# Fitting a nanobody to a DivIVA domain protein

The surface this nanobody covers is made of helices and the loops beside them, mixing hydrophobic patches with exposed backbone and a few charges. It belongs to a DivIVA domain-containing protein from Saccharothrix, and the sequence may represent just one domain. Every structure and binding outcome here is a computer prediction, not a measurement.

Target: MSFTSHAGKVRDPTLPHAHRVSALKSCVQLYHPLGFQETLEFLRTTAGRFERDENALLAALEVLEQSRAAWQAAVAEYAERRRAEKRAGSRVPREPNPYRPTRWYG

Starting nanobody: EVQLVESGGGTVQPGGSLRLSCEVSGTFSGLVVLGWDRQAPGKQRELVATITPRGFTKYADSVKGRFAISRDKDKNTVYLEMNNLKPEDTAVYYCDVFEFDVLEGTISRSWGQGTQVTVSS

Computed backbone of the complex, before any changes:
Amino acid sequence: MSFTSHAGKVRDPTLPHAHRVSALKSCVQLYHPLGFQETLEFLRTTAGRFERDENALLAALEVLEQSRAAWQAAVAEYAERRRAEKRAGSRVPREPNPYRPTRWYG
Amino acid sequence: EVQLVESGGGTVQPGGSLRLSCEVSGTFSGLVVLGWDRQAPGKQRELVATITPRGFTKYADSVKGRFAISRDKDKNTVYLEMNNLKPEDTAVYYCDVFEFDVLEGTISRSWGQGTQVTVSS
Repeated sequence: MSFTSHAGKVRDPTLPHAHRVSALKSCVQLYHPLGFQETLEFLRTTAGRFERDENALLAALEVLEQSRAAWQAAVAEYAERRRAEKRAGSRVPREPNPYRPTRWYG
Repeated sequence: EVQLVESGGGTVQPGGSLRLSCEVSGTFSGLVVLGWDRQAPGKQRELVATITPRGFTKYADSVKGRFAISRDKDKNTVYLEMNNLKPEDTAVYYCDVFEFDVLEGTISRSWGQGTQVTVSS
């Protein structure tokens, strides 16, 4: 199941809160820029106790999404640069891909 | 990258009010969340208020109902309004920016030089 699908469940007020929290944790499993536990703790620190508070839950998702969007933009920018290099005849990247972190699933 | 300059600190009586300002210059590389933290003498640094780009706010229990964080995107400025100040609020206050660092592949934190708030009778 995709990040976007899990994020939809986080936002779904018809689901029990515990199920929405599980969906947030699934989002973190798919994208954890600090590591799984450390990303959860960052969300608790910056957004609050999402296990009990709906506003904290939605804020935690927003924090996570802002970080993920920045990562996706960086990956897309690298991919566009590679296409331009390939069209110009370069089959070896001019720079290594700096946007492939080893601790995320993507 | 961004530069952060805090101002608005000072000395006030208990029950008084202050408004801190943080001028942000430069361009965010991947803004995640903005905040204010503080460090009192001999204490660990603590995050007292945060604001998301869409305006969701979170406060430490010790300041709820007394402090308000806000942002003026047009002036690229973050504020902390502090009311009903107490001696335990005495600290250096720092404006925080959390950004996704695309080169390191992680979230990084930046802050300014800080502004002193002193609450004494």

Residues are numbered sequentially along each chain, with no antibody numbering scheme. Substitutions are always in the nanobody, and each mutant is built on and compared with the current lead, the best design so far.

## The CDR2 edge and the CDR3 loop

V33Y/R54N/G105E has far lower predicted affinity than the starting design, and no reliable pose. In the lead, V33 in CDR1 rests on target T46, R54 in CDR2 hydrogen-bonds through its backbone to target E62, and G105 in CDR3 only grazes the surface. Added bulk or altered charge could be responsible.

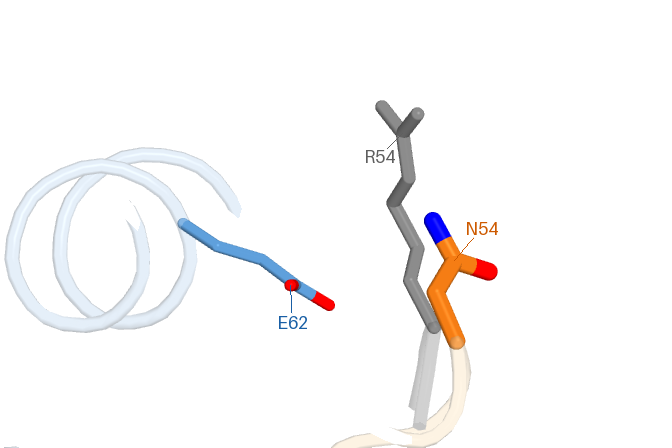
R54N overlaid on the earlier pose near target E62, with the old side chain gray, the new one orange and the target blue. Throughout, dashed lines are the polar contacts of just the one model drawn; a bond that most other predictions lack is treated as absent in the text.

K58H/F100V comes out level in the prediction, so the lead stays. In CDR2, H58 bonds to the backbone of target A47, where lysine used T45. In CDR3, valine keeps target P33 and reaches F42 but gives up A70, W71 and W104. Gains elsewhere, including a salt bridge from framework D61 to target R49, may offset lost CDR3 contacts.

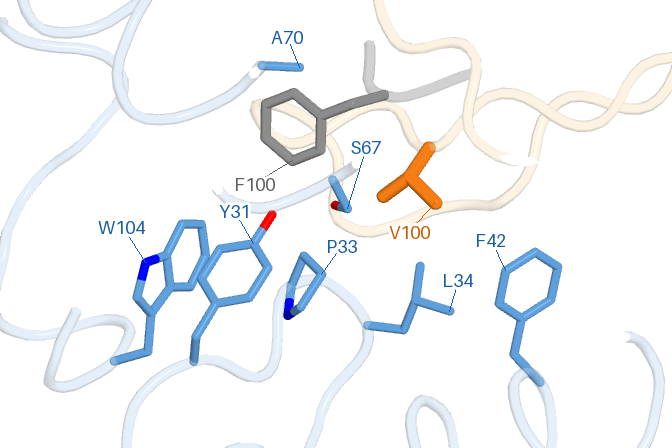
F100V among target P33, F42, A70 and W104.

With T52K/G105V, the modelled interface deteriorates sharply and no convincing pose remains. T52 in CDR2 packs against target E62 and hydrogen-bonds to it. Lysine complements that charge but may be too long, although the branched valine at 105 is also a suspect.

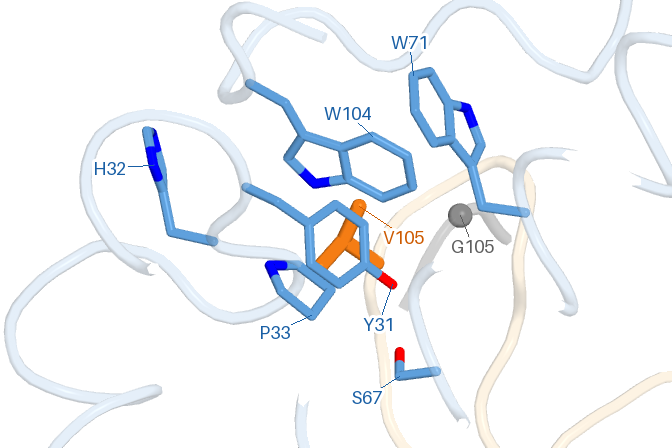
G105V on the earlier pose, near target P33, W71 and W104.

F100V/G105Y falls far behind in the prediction, with uncertain placement. It removes one ring from the target's hydrophobic surface and adds another where glycine made little contact. V100 was tolerated alongside H58, which points tentatively to the tyrosine or the pairing.

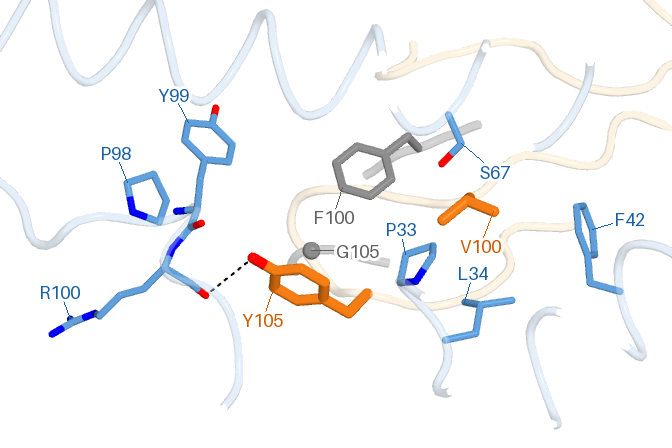
F100V/G105Y with target P33, F42, P98 and Y99.

Predicted affinity is higher for F98W/V102S/G105L, which becomes the current lead. All three positions lie in CDR3. The larger ring of W98 keeps target F42 and adds T46, while S102 largely releases A74. L105 packs against target P98, Y99 and R103, with a backbone hydrogen bond to R103. Broader hydrophobic coverage plausibly helps, though no substitution can be credited alone.

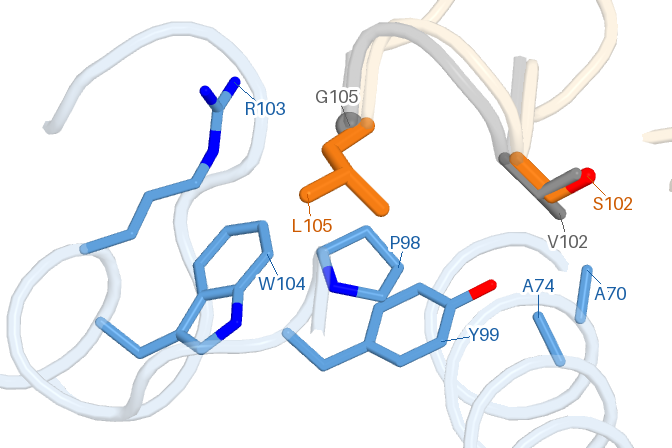
G105L and V102S near target A74, P98, Y99 and R103.

## Aromatic contacts and small neighbours

F56I/W98Y/L105E is far inferior by the score and cannot be placed reliably. F56 in CDR2 lies across target L58, A59 and E62, and isoleucine offers less surface. The mutant also shrinks the ring on target F42 and puts a charge where leucine met P98 and Y99, so three packing sites may suffer.

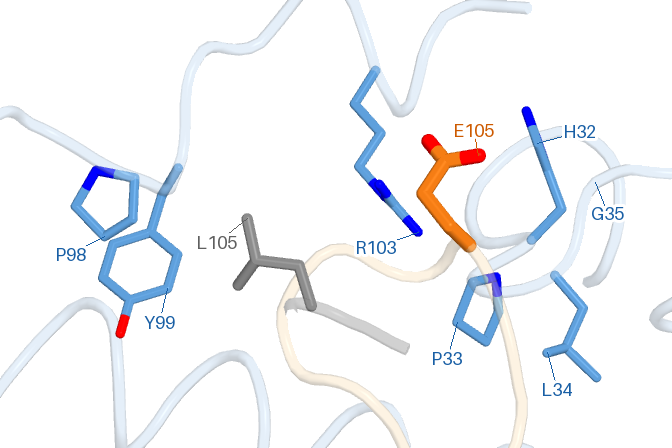
L105E overlaid on the earlier pose, near target P98, Y99 and R103.

The modelled interface also deteriorates badly with F56Y/F100N, leaving no trustworthy pose. Both substitutions add polar groups to packing sites: a hydroxyl on the ring beside target L58 and A59, and an amide replacing the ring on A70 and W71. Burying these without hydrogen-bond partners would be costly.

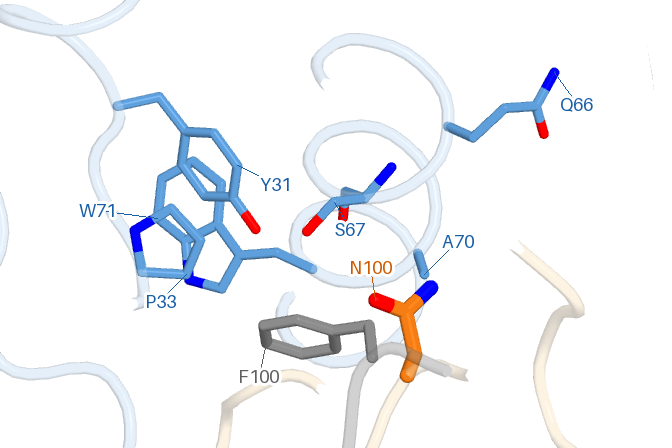
F100N on the earlier pose, with target P33, A70 and W71.

G30S/T52S comes out far behind in the prediction, its pose unresolved. G30 in CDR1 only brushes target A70, and serine could retain the hydroxyl bond from 52 to target E62. The contacts do not explain so large a loss, though glycine's flexibility or threonine's methyl group may matter.

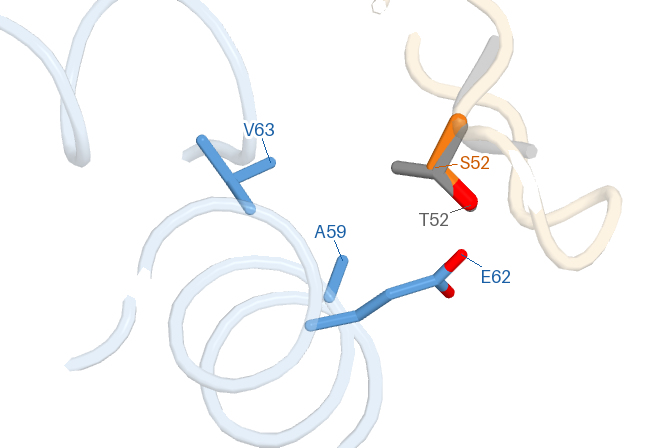
T52S on the earlier pose, beside target A59, E62 and V63.

## Around target A47 and the E62 helix

K58N is superior by the score and becomes the current lead. Asparagine keeps the packing on target A47 but drops G48 and the hydrogen bond to the T45 backbone. L105 also loses its bond to target R103. The contacts do not explain the gain, but a compact, neutral side chain may suit this spot better than a long, charged one.

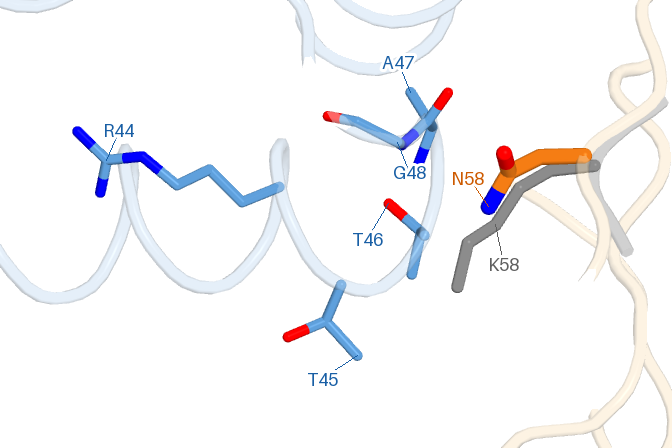
K58N beside target T45, A47 and G48.

The modelled interface improves with V32L/R54S, and both substitutions are carried forward. In CDR1, leucine trades valine's contacts with target F42 and V63 for Q66, keeping S67. R54 lay near the like charge of target R11, whereas serine is neutral and still hydrogen-bonds to E62. Relief of repulsion or a better leucine fit could outweigh the packing lost at T52 and I107.

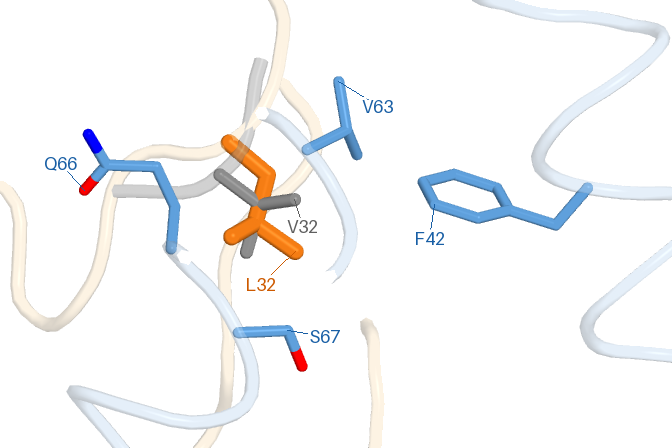
V32L with target F42, V63, Q66 and S67.

## The hydrophobic patch and its surroundings

I107L lowers predicted affinity. Both isomers pack on target P33, L34 and F42, so the contacts give no explanation. Isoleucine's branch near the backbone may fit the patch more closely or steady CDR3.

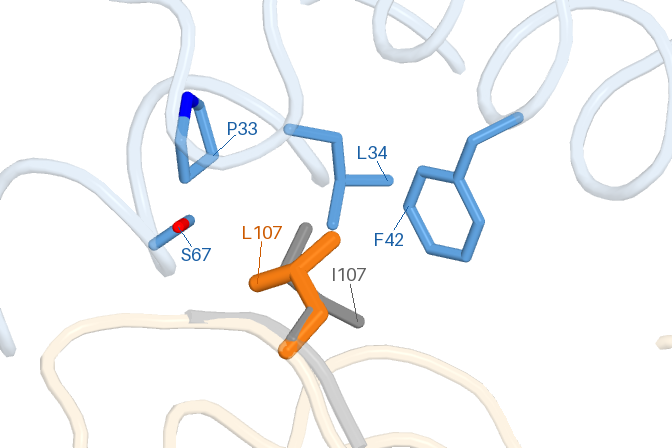
I107L against target P33, L34 and F42.

S54E/L105Y is much inferior by the score, with no dependable pose. Glutamate replaces the serine bonded to target E62, probably setting two negative charges together. Tyrosine may also be too bulky for leucine's place on target P98 and Y99.

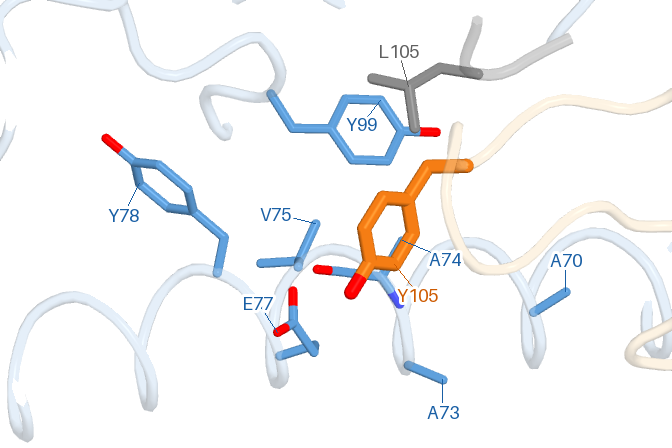
L105Y overlaid on the earlier pose, near target A74, Y78 and Y99.

For T50N/N58E, predicted affinity drops steeply and the pose is uncertain. T50 in CDR2 both packs on target T46 and bonds to its backbone, a geometry asparagine may not reproduce. Glutamate meanwhile brings a charge to the small, nonpolar target A47.

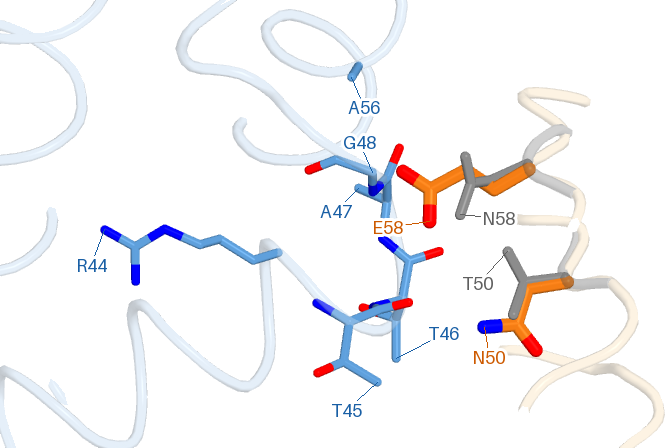
N58E and T50N on the earlier pose, along target T45, T46 and A47.

V33I/T106D comes out behind in the prediction. Isoleucine touches target T46 and V63 just as valine does, and CDR3 position 106 still only skims P33 and L34. T52 regains packing on target E62, but L105 loses Y99. That loss, or an acid beside a hydrophobic patch, may account for the result.

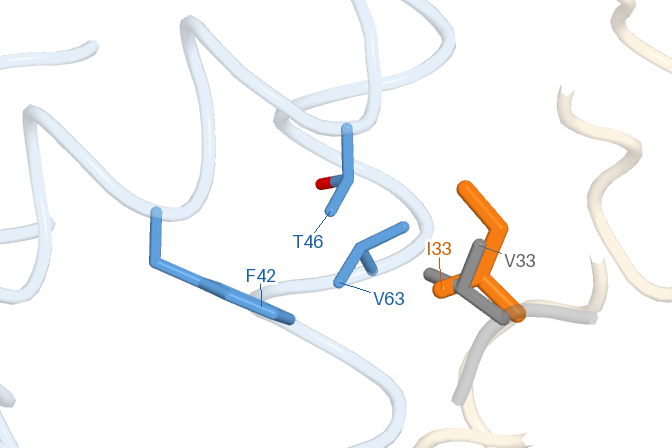
V33I among target F42, T46 and V63.

## Back along CDR2

N58G makes the modelled interface deteriorate greatly. Without a side chain, the position loses target A47 and holds no stable contact. Lysine, histidine and asparagine all reach A47, suggesting that this packing matters, although glycine may also loosen the backbone.

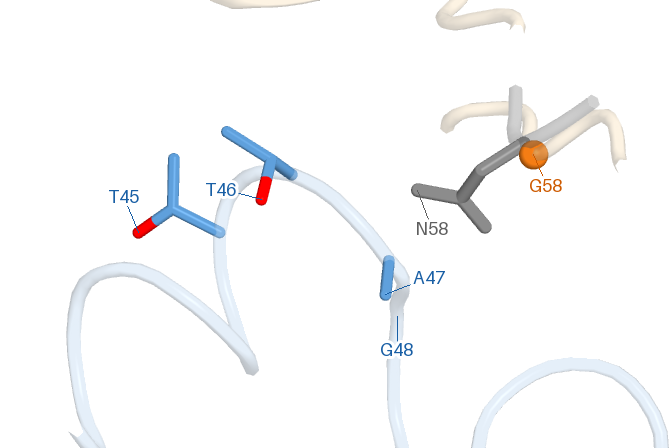
N58G beside target T46, A47 and G48.

Predicted affinity is far lower for L32S/S54H, which finds no reliable pose. Serine removes most of the side chain resting on target Q66 and S67, while histidine puts a ring where a small hydroxyl met E62. Either could disrupt the fit along this helix.

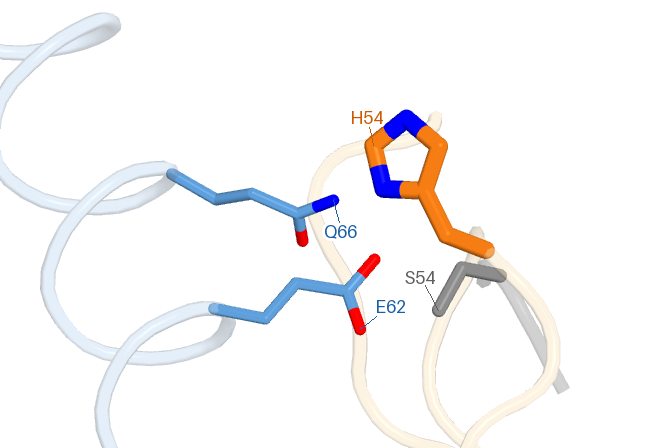
S54H near target E62 and Q66.

F28Y/S29D/S54R is inferior by the score. CDR1 positions 28 and 29 make no lasting contact before or after. Arginine packs on target E62 and forms a salt bridge with it, but F56 loses target L58. A salt bridge thus guarantees no gain, though the CDR1 substitutions could be acting indirectly.

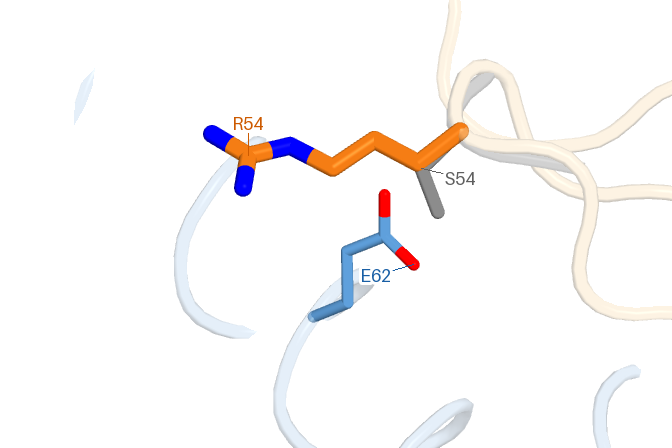
S54R beside target E62.

## CDR3 packing and the target T46 site

F100L/I107V lands far behind in the prediction, without a credible pose. Both side chains stay hydrophobic but shrink, one at target A70 and W71, the other at P33, L34 and F42. Since a smaller residue at 100 was tolerated once, the loss at 107 or the combination may be decisive.

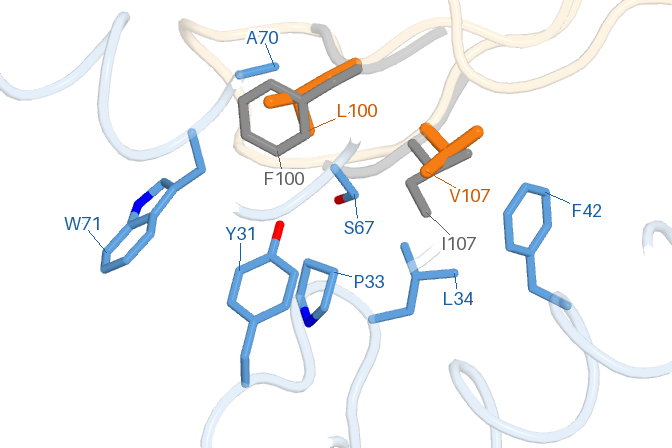
F100L/I107V with target P33, L34, F42, A70 and W71.

With V33T/T50K/L105A, the modelled interface deteriorates severely and placement is unreliable. Threonine adds polarity against target T46 and V63, lysine replaces the short residue bonded to the T46 backbone, and alanine probably falls short of target P98 and Y99. Their effects cannot be separated.

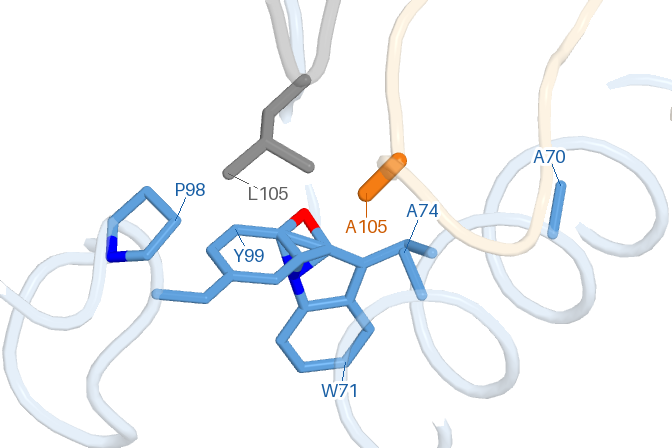
L105A overlaid on the earlier pose, near target A74, P98 and Y99.

## What this surface asks of a binder

The best design carries V32L/R54S/K58N/F98W/V102S/G105L. Its predicted affinity is far higher than the starting design's, and its interface is modelled with confidence.

Final nanobody: EVQLVESGGGTVQPGGSLRLSCEVSGTFSGLLVLGWDRQAPGKQRELVATITPSGFTNYADSVKGRFAISRDKDKNTVYLEMNNLKPEDTAVYYCDVWEFDSLELTISRSWGQGTQVTVSS

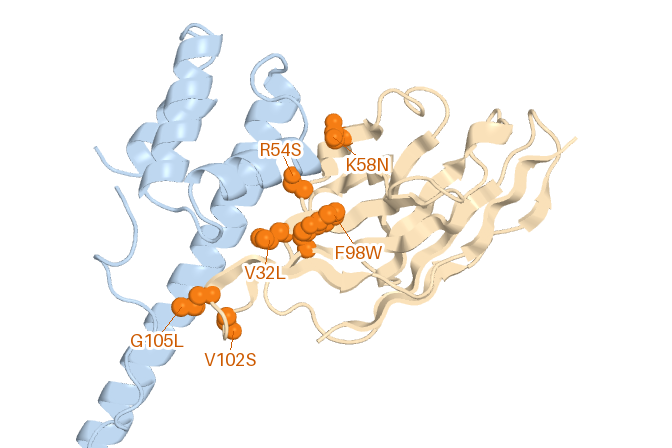
The final complex, with the target pale blue, the binder pale orange and the changed side chains as orange spheres.

The predictions favor well-fitted hydrophobic side chains in CDR3: tryptophan at 98 on target F42 and T46, phenylalanine at 100 on A70 and W71, leucine at 105 on P98 and Y99, and isoleucine at 107 on P33, L34 and F42. CDR1 adds L32 on target Q66 and S67, and V33 on T46 and V63.

In CDR2, they favor compact polar residues around one aromatic ring. T50 bonds to the backbone of target T46, S54 bonds to E62, N58 rests on A47, and F56 covers L58 and A59. T52 is best retained. From the framework, L47 packs on target T45 and D61 pairs with R49.

The clearest things to avoid are glycine at 58 and leucine at 107, each tested alone. Combined substitutions also argue, less firmly, against glutamate at 54, 58 or 105, tyrosine at 105, lysine at 50 or 52, and shrinking several hydrophobic contacts at once.